A phenylalanine on a strand near the target's N-terminus sat at the heart of this site, reached by both the first helix of an 87-residue minibinder and the loop after it. The target was the addiction module toxin RelE from Candidatus Yonathbacteria.

Target sequence: MYELAFAKSFRTSIKRLSQSKDSRIISARLEVVVESIRQRKTIDRKYKDHALRGEYLGYRECHIKPDVLLLYEVDEQMLLVTLVNIGSHSELFGS

Starting binder: MSFLERLRAFSDRGMHFIGPGPLAELFAALLAGDLEAARRALRRAGGRRTLRRLRRVARSPHFDGTEAFLERLARLEEEDEEDEEEQ

In silico complex, binder last:
Amino acid sequence: MYELAFAKSFRTSIKRLSQSKDSRIISARLEVVVESIRQRKTIDRKYKDHALRGEYLGYRECHIKPDVLLLYEVDEQMLLVTLVNIGSHSELFGS
Amino acid sequence: MSFLERLRAFSDRGMHFIGPGPLAELFAALLAGDLEAARRALRRAGGRRTLRRLRRVARSPHFDGTEAFLERLARLEEEDEEDEEEQ
Repeated sequence: MYELAFAKSFRTSIKRLSQSKDSRIISARLEVVVESIRQRKTIDRKYKDHALRGEYLGYRECHIKPDVLLLYEVDEQMLLVTLVNIGSHSELFGS
Repeated sequence: MSFLERLRAFSDRGMHFIGPGPLAELFAALLAGDLEAARRALRRAGGRRTLRRLRRVARSPHFDGTEAFLERLARLEEEDEEDEEEQ
């Protein structure tokens, strides 16, 4: 199993999302996805998990909802997953 | 309590890891200033690997640990290096 780390940006976004109207559905889906990642299981295809390229090479993203993306990084050598950020495309990649 | 609420609660307490696991255990000990617990974690099998993992995380651009936490980590690293050198 992987251990899970939370980046600063992810922790900030979680505070915002926990107060959102969609928090229940985001929470339920995020738990499923994170548990699949932690256990090294295949993420359900509906979440459209894939590797990023270019300046985000080494990162992966999956779609919790159409405009709620999970950005994460897997270190196989350290058995560590870092949850980097979660939010809209512009929130993740705008700064 | 929902998953988001549990993550928020952990984050509000300064936790950067969700356990169970040796990284989460070592991180929690250093966060609390419990160096005896941290040293116990290092004495377990794989403890030096866990220290190297935490050091790598602490130096990443994603980490925002406090000065107190970083000082405790540095002290633990110095103790480990001294033990290795003195053998």

All structures and binding effects here were computed, so however plausible, they remain unmeasured predictions. Every swap was made in the binder, and the parent sequence means the best design up to that point.

## Mutant 1: F17R

Phe17, in the loop after helix 1, rested on target Ala5. Following F17R, the target was predicted to be bound far worse than by the parent sequence. No reliable complex emerged, probably because a charged side chain suited this small nonpolar patch poorly.

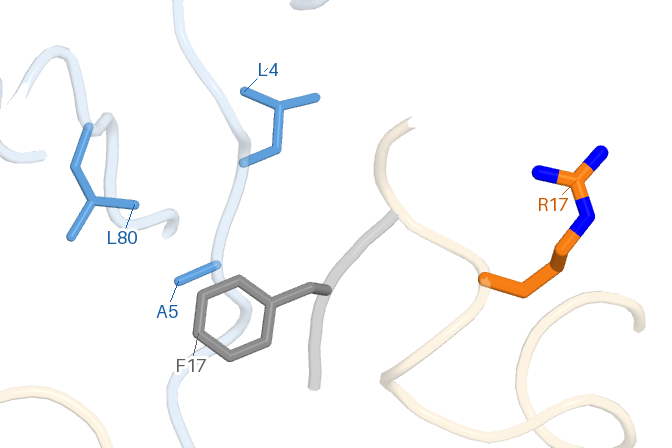
F17R laid onto the earlier pose near target Leu4, Ala5 and Leu80, with the old side chain gray, the new orange and target residues blue. Each close-up shows one of several predicted models, with close polar atoms joined by dashes; the text counts only contacts that most of the models share.

## Mutant 2: F3M, L7F, H62I

In helix 1, Phe3 lay against target Leu30, Glu31 and Val34, and Leu7 against target Phe6, Phe10 and Ile14. Loop residue His62 touched target Ala7 and Val84 and hydrogen-bonded to target Tyr59 and, backbone to backbone, Lys8. Judged against the parent sequence, these swaps greatly diminished predicted binding. The placement became uncertain, and no single swap could be blamed.

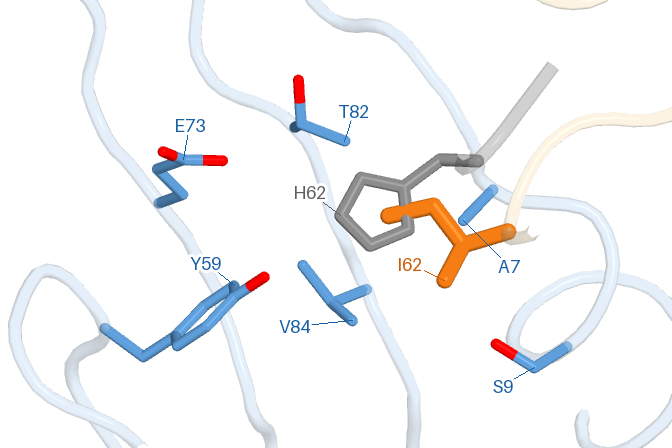
H62I with target Ala7, Tyr59 and Val84.

## Mutant 3: F3W, P22A, L23F

F3W enlarged the ring beside target Leu30 and Val34. In helix 2, Pro22 had touched target Glu3, and the Leu23 backbone had hydrogen-bonded to it. This mutant's expected affinity fell far below that of the parent sequence. It found no dependable pose; crowding by either larger side chain was one possible cause.

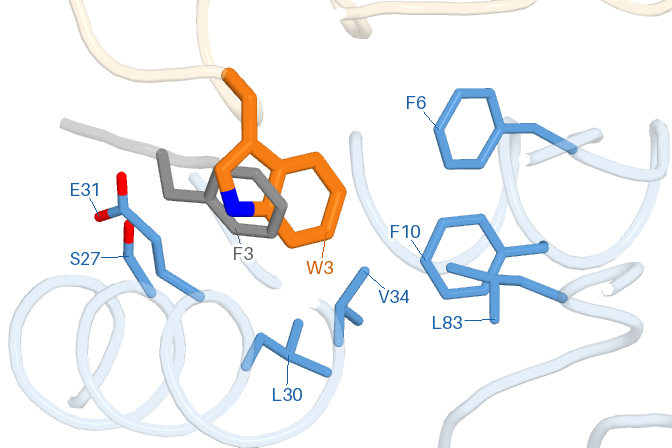
F3W among target Leu30, Glu31 and Val34.

## Mutant 4: R6N, L23Y

Arg6 in helix 1 formed a salt bridge with target Glu31, while Leu23 offered its backbone to target Glu3. Predicted binding moved sharply downward with R6N and L23Y. No convincing complex formed, leaving the lost charge and the added bulk as inseparable suspects.

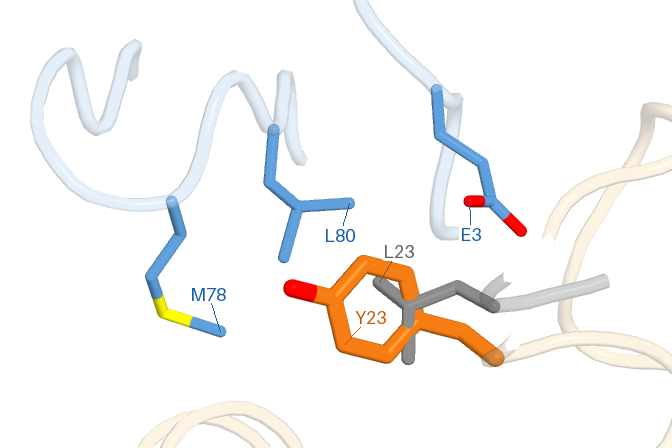
L23Y near target Glu3, Met78 and Leu80.

## Mutant 5: S11N, L23M

Ser11 in helix 1 touched target Arg11, and Leu23 was bonded to target Glu3. In the model, S11N with L23M appeared to compromise binding. Both new residues still touched those partners, but the backbone bonds from Leu23 and Ala24 to target Glu3, and from Ile18 to target Leu4, disappeared. New contacts from helix 4 apparently could not make up for a looser hold on the strand.

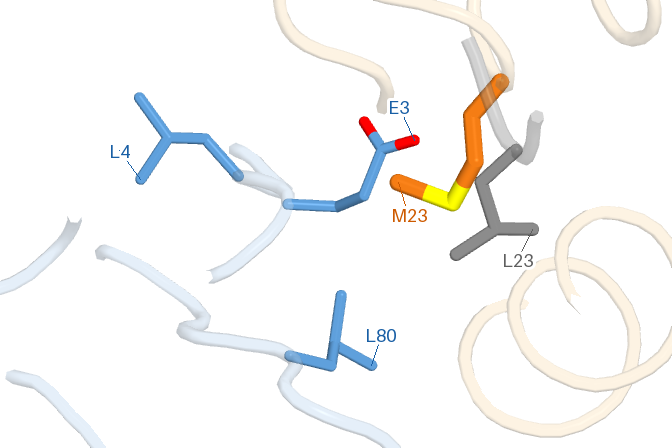
L23M beside target Glu3, Leu4 and Leu80.

## Mutant 6: F3K, H16G, H62P

Phe3 and His62 held their nonpolar patches, while loop residue His16 paired its backbone with target Phe6 and hydrogen-bonded to target Arg11. After these swaps, modelled binding was far worse than for the parent sequence. No trustworthy pose remained. Each was a plausible cause: lysine brought charge to a greasy surface, glycine added flexibility, and proline lacked a backbone NH.

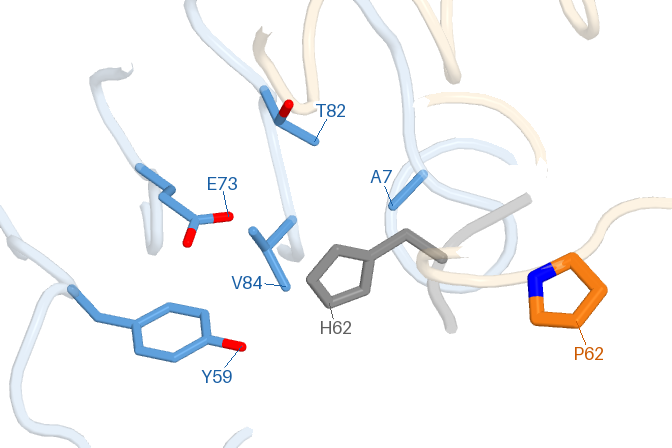
H62P laid onto the earlier pose near target Ala7, Tyr59 and Val84.

## Mutant 7: D12E

Asp12 in helix 1 made a salt bridge with target Lys15. Against the parent sequence, D12E conferred essentially no change in predicted binding. Glu12 held no lasting contact, while Val57 picked up target Leu80. The bridge seemed dispensable, as exposed ion pairs often are. The parent sequence was retained.

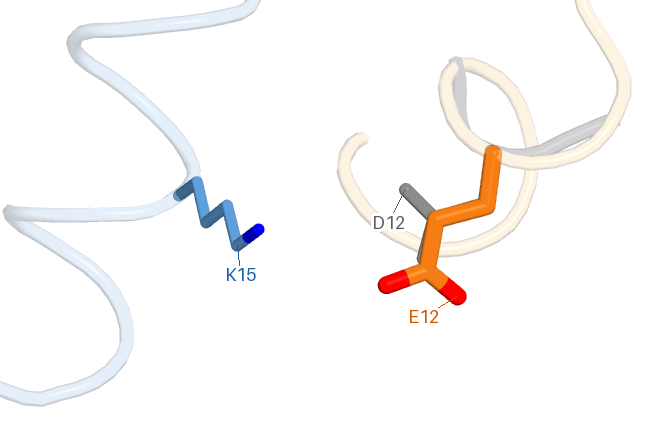
D12E with target Lys15.

## Mutant 8: F17D

F17D put an acid in place of the ring covering target Ala5. Computed affinity dropped far below that of the parent sequence, and the binder could not be reliably placed. With both charges now tried, losing the nonpolar ring looked like the shared problem.

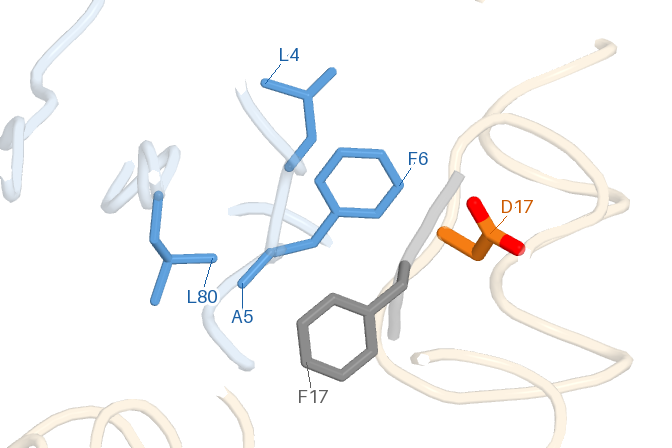
F17D near target Leu4, Ala5, Phe6 and Leu80.

## Mutant 9: R6K

R6K kept the positive charge that had paired Arg6 with target Glu31. Predicted binding moved in neither direction appreciably. Lys6 had no stable partner, and His62 gained target Thr82. This bridge also seemed optional, casting some suspicion on L23Y in mutant 4. Arg6 stayed.

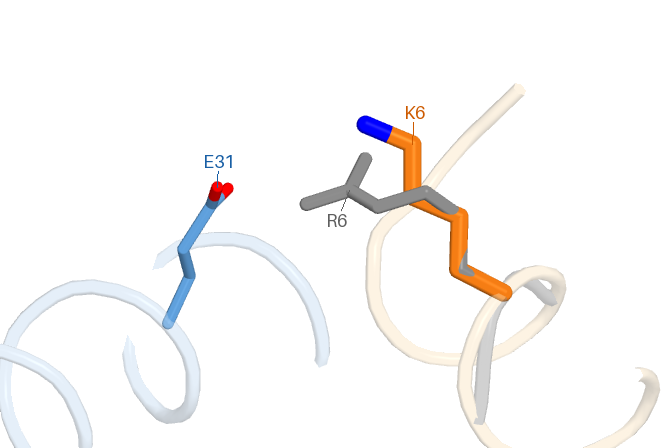
R6K with target Glu31.

## Mutant 10: R8N, S11A

In helix 1, Arg8 lay along target Lys15 and hydrogen-bonded to target Ser18, while Ser11 touched target Arg11. Together, R8N and S11A appeared to boost modelled binding. Asn8 kept both partners and added packing and a hydrogen bond to the backbone of target Ile14. Ala11 additionally reached target Phe6, although binder Leu4 lost some packing. Less positive charge beside a lysine, or a methyl against the ring, may have helped. Both swaps entered the parent sequence.

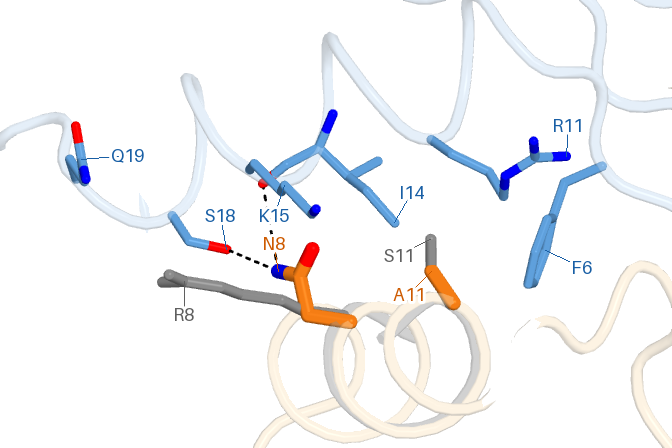
R8N and S11A with target Phe6, Arg11, Ile14, Lys15 and Ser18.

## Mutant 11: L7V, N8E, H16Y

Leu7 contacted target Phe6, Phe10 and Ile14; Asn8 bonded to target Ile14 and Ser18; and His16 bonded to target Phe6 and Arg11. Following these swaps, the target was expected to be bound worse than by the parent sequence. Val7 lost target Phe10, Glu8 lost target Ile14, and Tyr16 only grazed the surface. The missing backbone pairing with target Phe6 was a likely contributor.

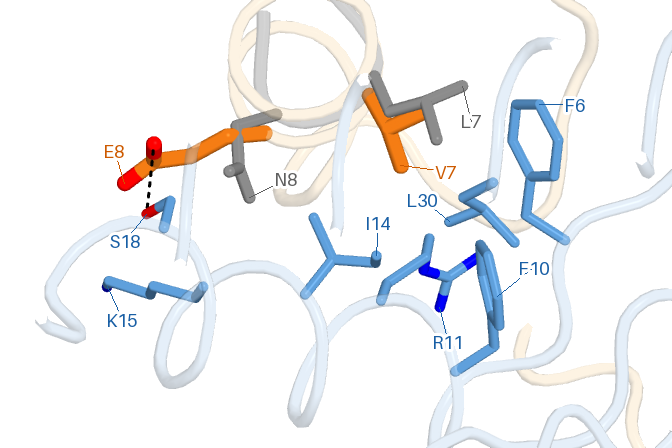
N8E and L7V with target Phe6, Phe10, Ile14, Lys15 and Ser18.

## Mutant 12: P22R, D64E

Pro22 sat against target Glu3, and Asp64, on the binder's strand, touched target Lys8 and formed a salt bridge with target Arg11. Relative to the parent sequence, these swaps severely diminished predicted binding. No credible pose resulted, despite charges that matched the target's. Losing proline's rigidity or lengthening the acid may have disturbed the fit.

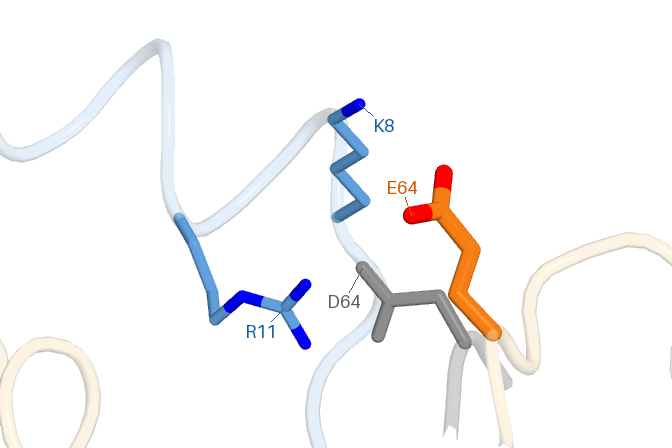
D64E with target Lys8 and Arg11.

## Mutant 13: A11S, R56K, H62Y

Ala11 touched target Phe6 and Arg11, Arg56 in helix 4 leaned on target Met78, and His62 paired its backbone with target Lys8. The mutant's computed affinity was much lower than that of the parent sequence. Lys56 bridged to target Asp75 and Tyr62 bonded to target Tyr59, but Ser11 lost target Phe6. The backbone bonds from position 62 to target Lys8 and from Ala24 to target Glu3 also vanished, probably outweighing the gains.

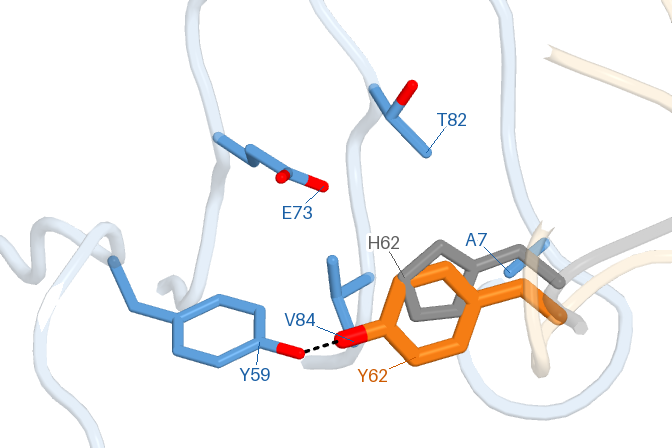
H62Y with target Ala7, Tyr59 and Val84.

## Mutant 14: F10V, F17R

Phe10 in helix 1 touched target Phe6, and Phe17 covered target Ala5. With F10V and F17R, predicted binding went steeply downward and the pose became unreliable. F17R had done the same alone, so little could be learned about valine.

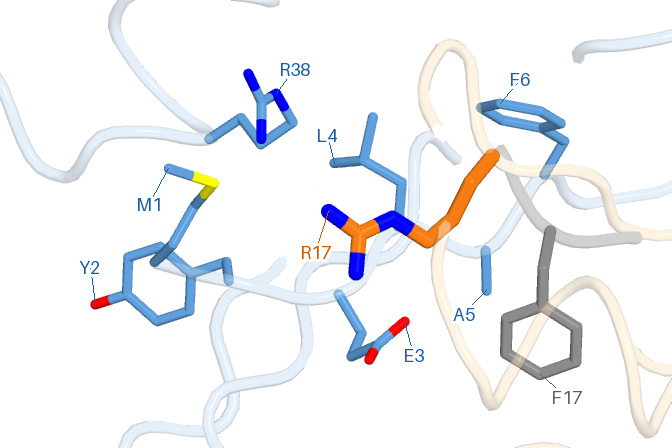
F17R near target Glu3, Leu4, Ala5 and Phe6.

## Mutant 15: G65V

Gly65, on the binder's strand, had no persistent target contact. In the calculations, G65V appeared to boost binding greatly, and it joined the parent sequence. Val65 made no persistent contact either, though His16 traded its bond to target Arg11 for another to the target Phe6 backbone and packing on target Lys8. These shifts hardly explained so large a gain. Valine favors strands and may have stiffened this one.

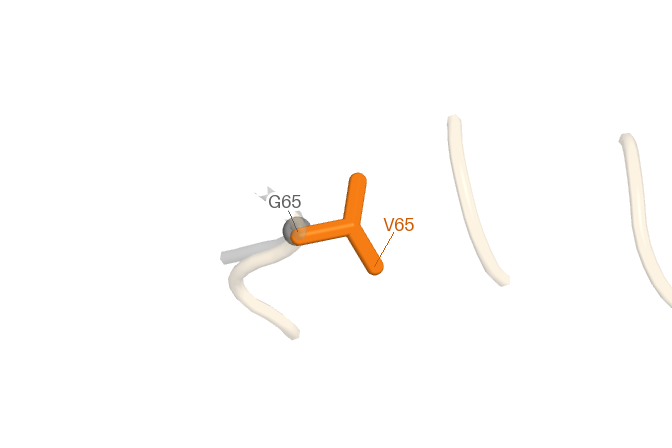
G65V, with no target residue close enough to draw.

## Mutant 16: L7V, F10H, M15L

Leu7 sat against target Phe6, Phe10 and Ile14, while binder Phe10 and loop residue Met15 only brushed target Phe6. After these swaps, the target was predicted to be bound better than by the parent sequence, and all were kept. Val7 retained all of leucine's partners, His10 settled against target Phe6, and Leu15 stayed marginal. Closer ring contact may have helped, though no swap was isolated. Valine's presence here suggested that N8E or H16Y had hurt mutant 11.

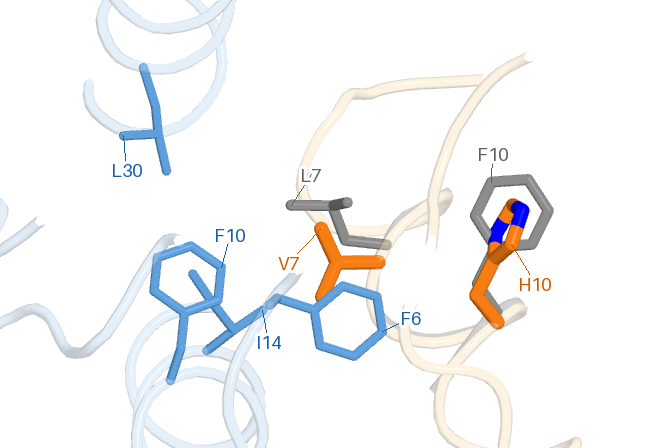
L7V and F10H with target Phe6, Phe10, Ile14 and Leu30.

## The design and the site

Mutant 16 was the best overall, carrying L7V, R8N, F10H, S11A, M15L and G65V. Its predicted binding far exceeded the starting design's, with a confidently modelled interface.

Final binder: MSFLERVNAHADRGLHFIGPGPLAELFAALLAGDLEAARRALRRAGGRRTLRRLRRVARSPHFDVTEAFLERLARLEEEDEEDEEEQ

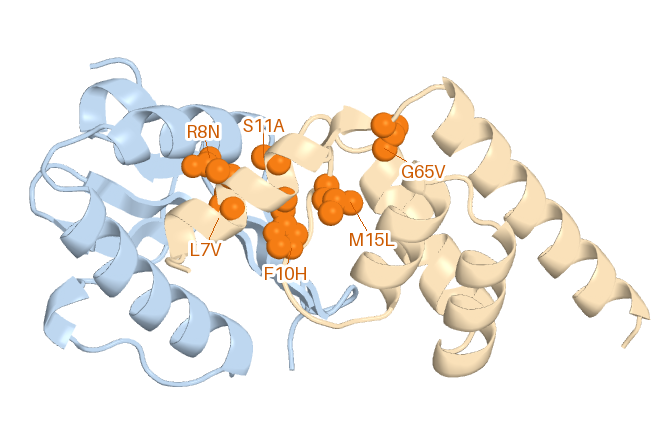
The final complex, with the target pale blue, the binder pale orange and changed side chains as orange spheres.

The predictions favored nonpolar cover for target Phe6 and the nearby helix: Phe3 on target Leu30 and Val34, an aliphatic residue at binder position 7, and alanine at 11 with asparagine at 8. They also favored intact backbone bonds from His16, Ile18, Leu23, Ala24 and His62 to target Phe6, Leu4, Glu3 and Lys8, along with Phe17 over target Ala5 and strand-forming valine at binder position 65.

Charge at binder position 17 was the clearest thing to avoid. Every mutant altering Phe3, His16, Pro22, Leu23, His62 or Asp64 also fared worse, though always with several swaps at once. The salt bridges to target Lys15 and Glu31 could each be lost at little predicted cost, so the models favored protecting nonpolar fit and backbone pairing ahead of those ion pairs.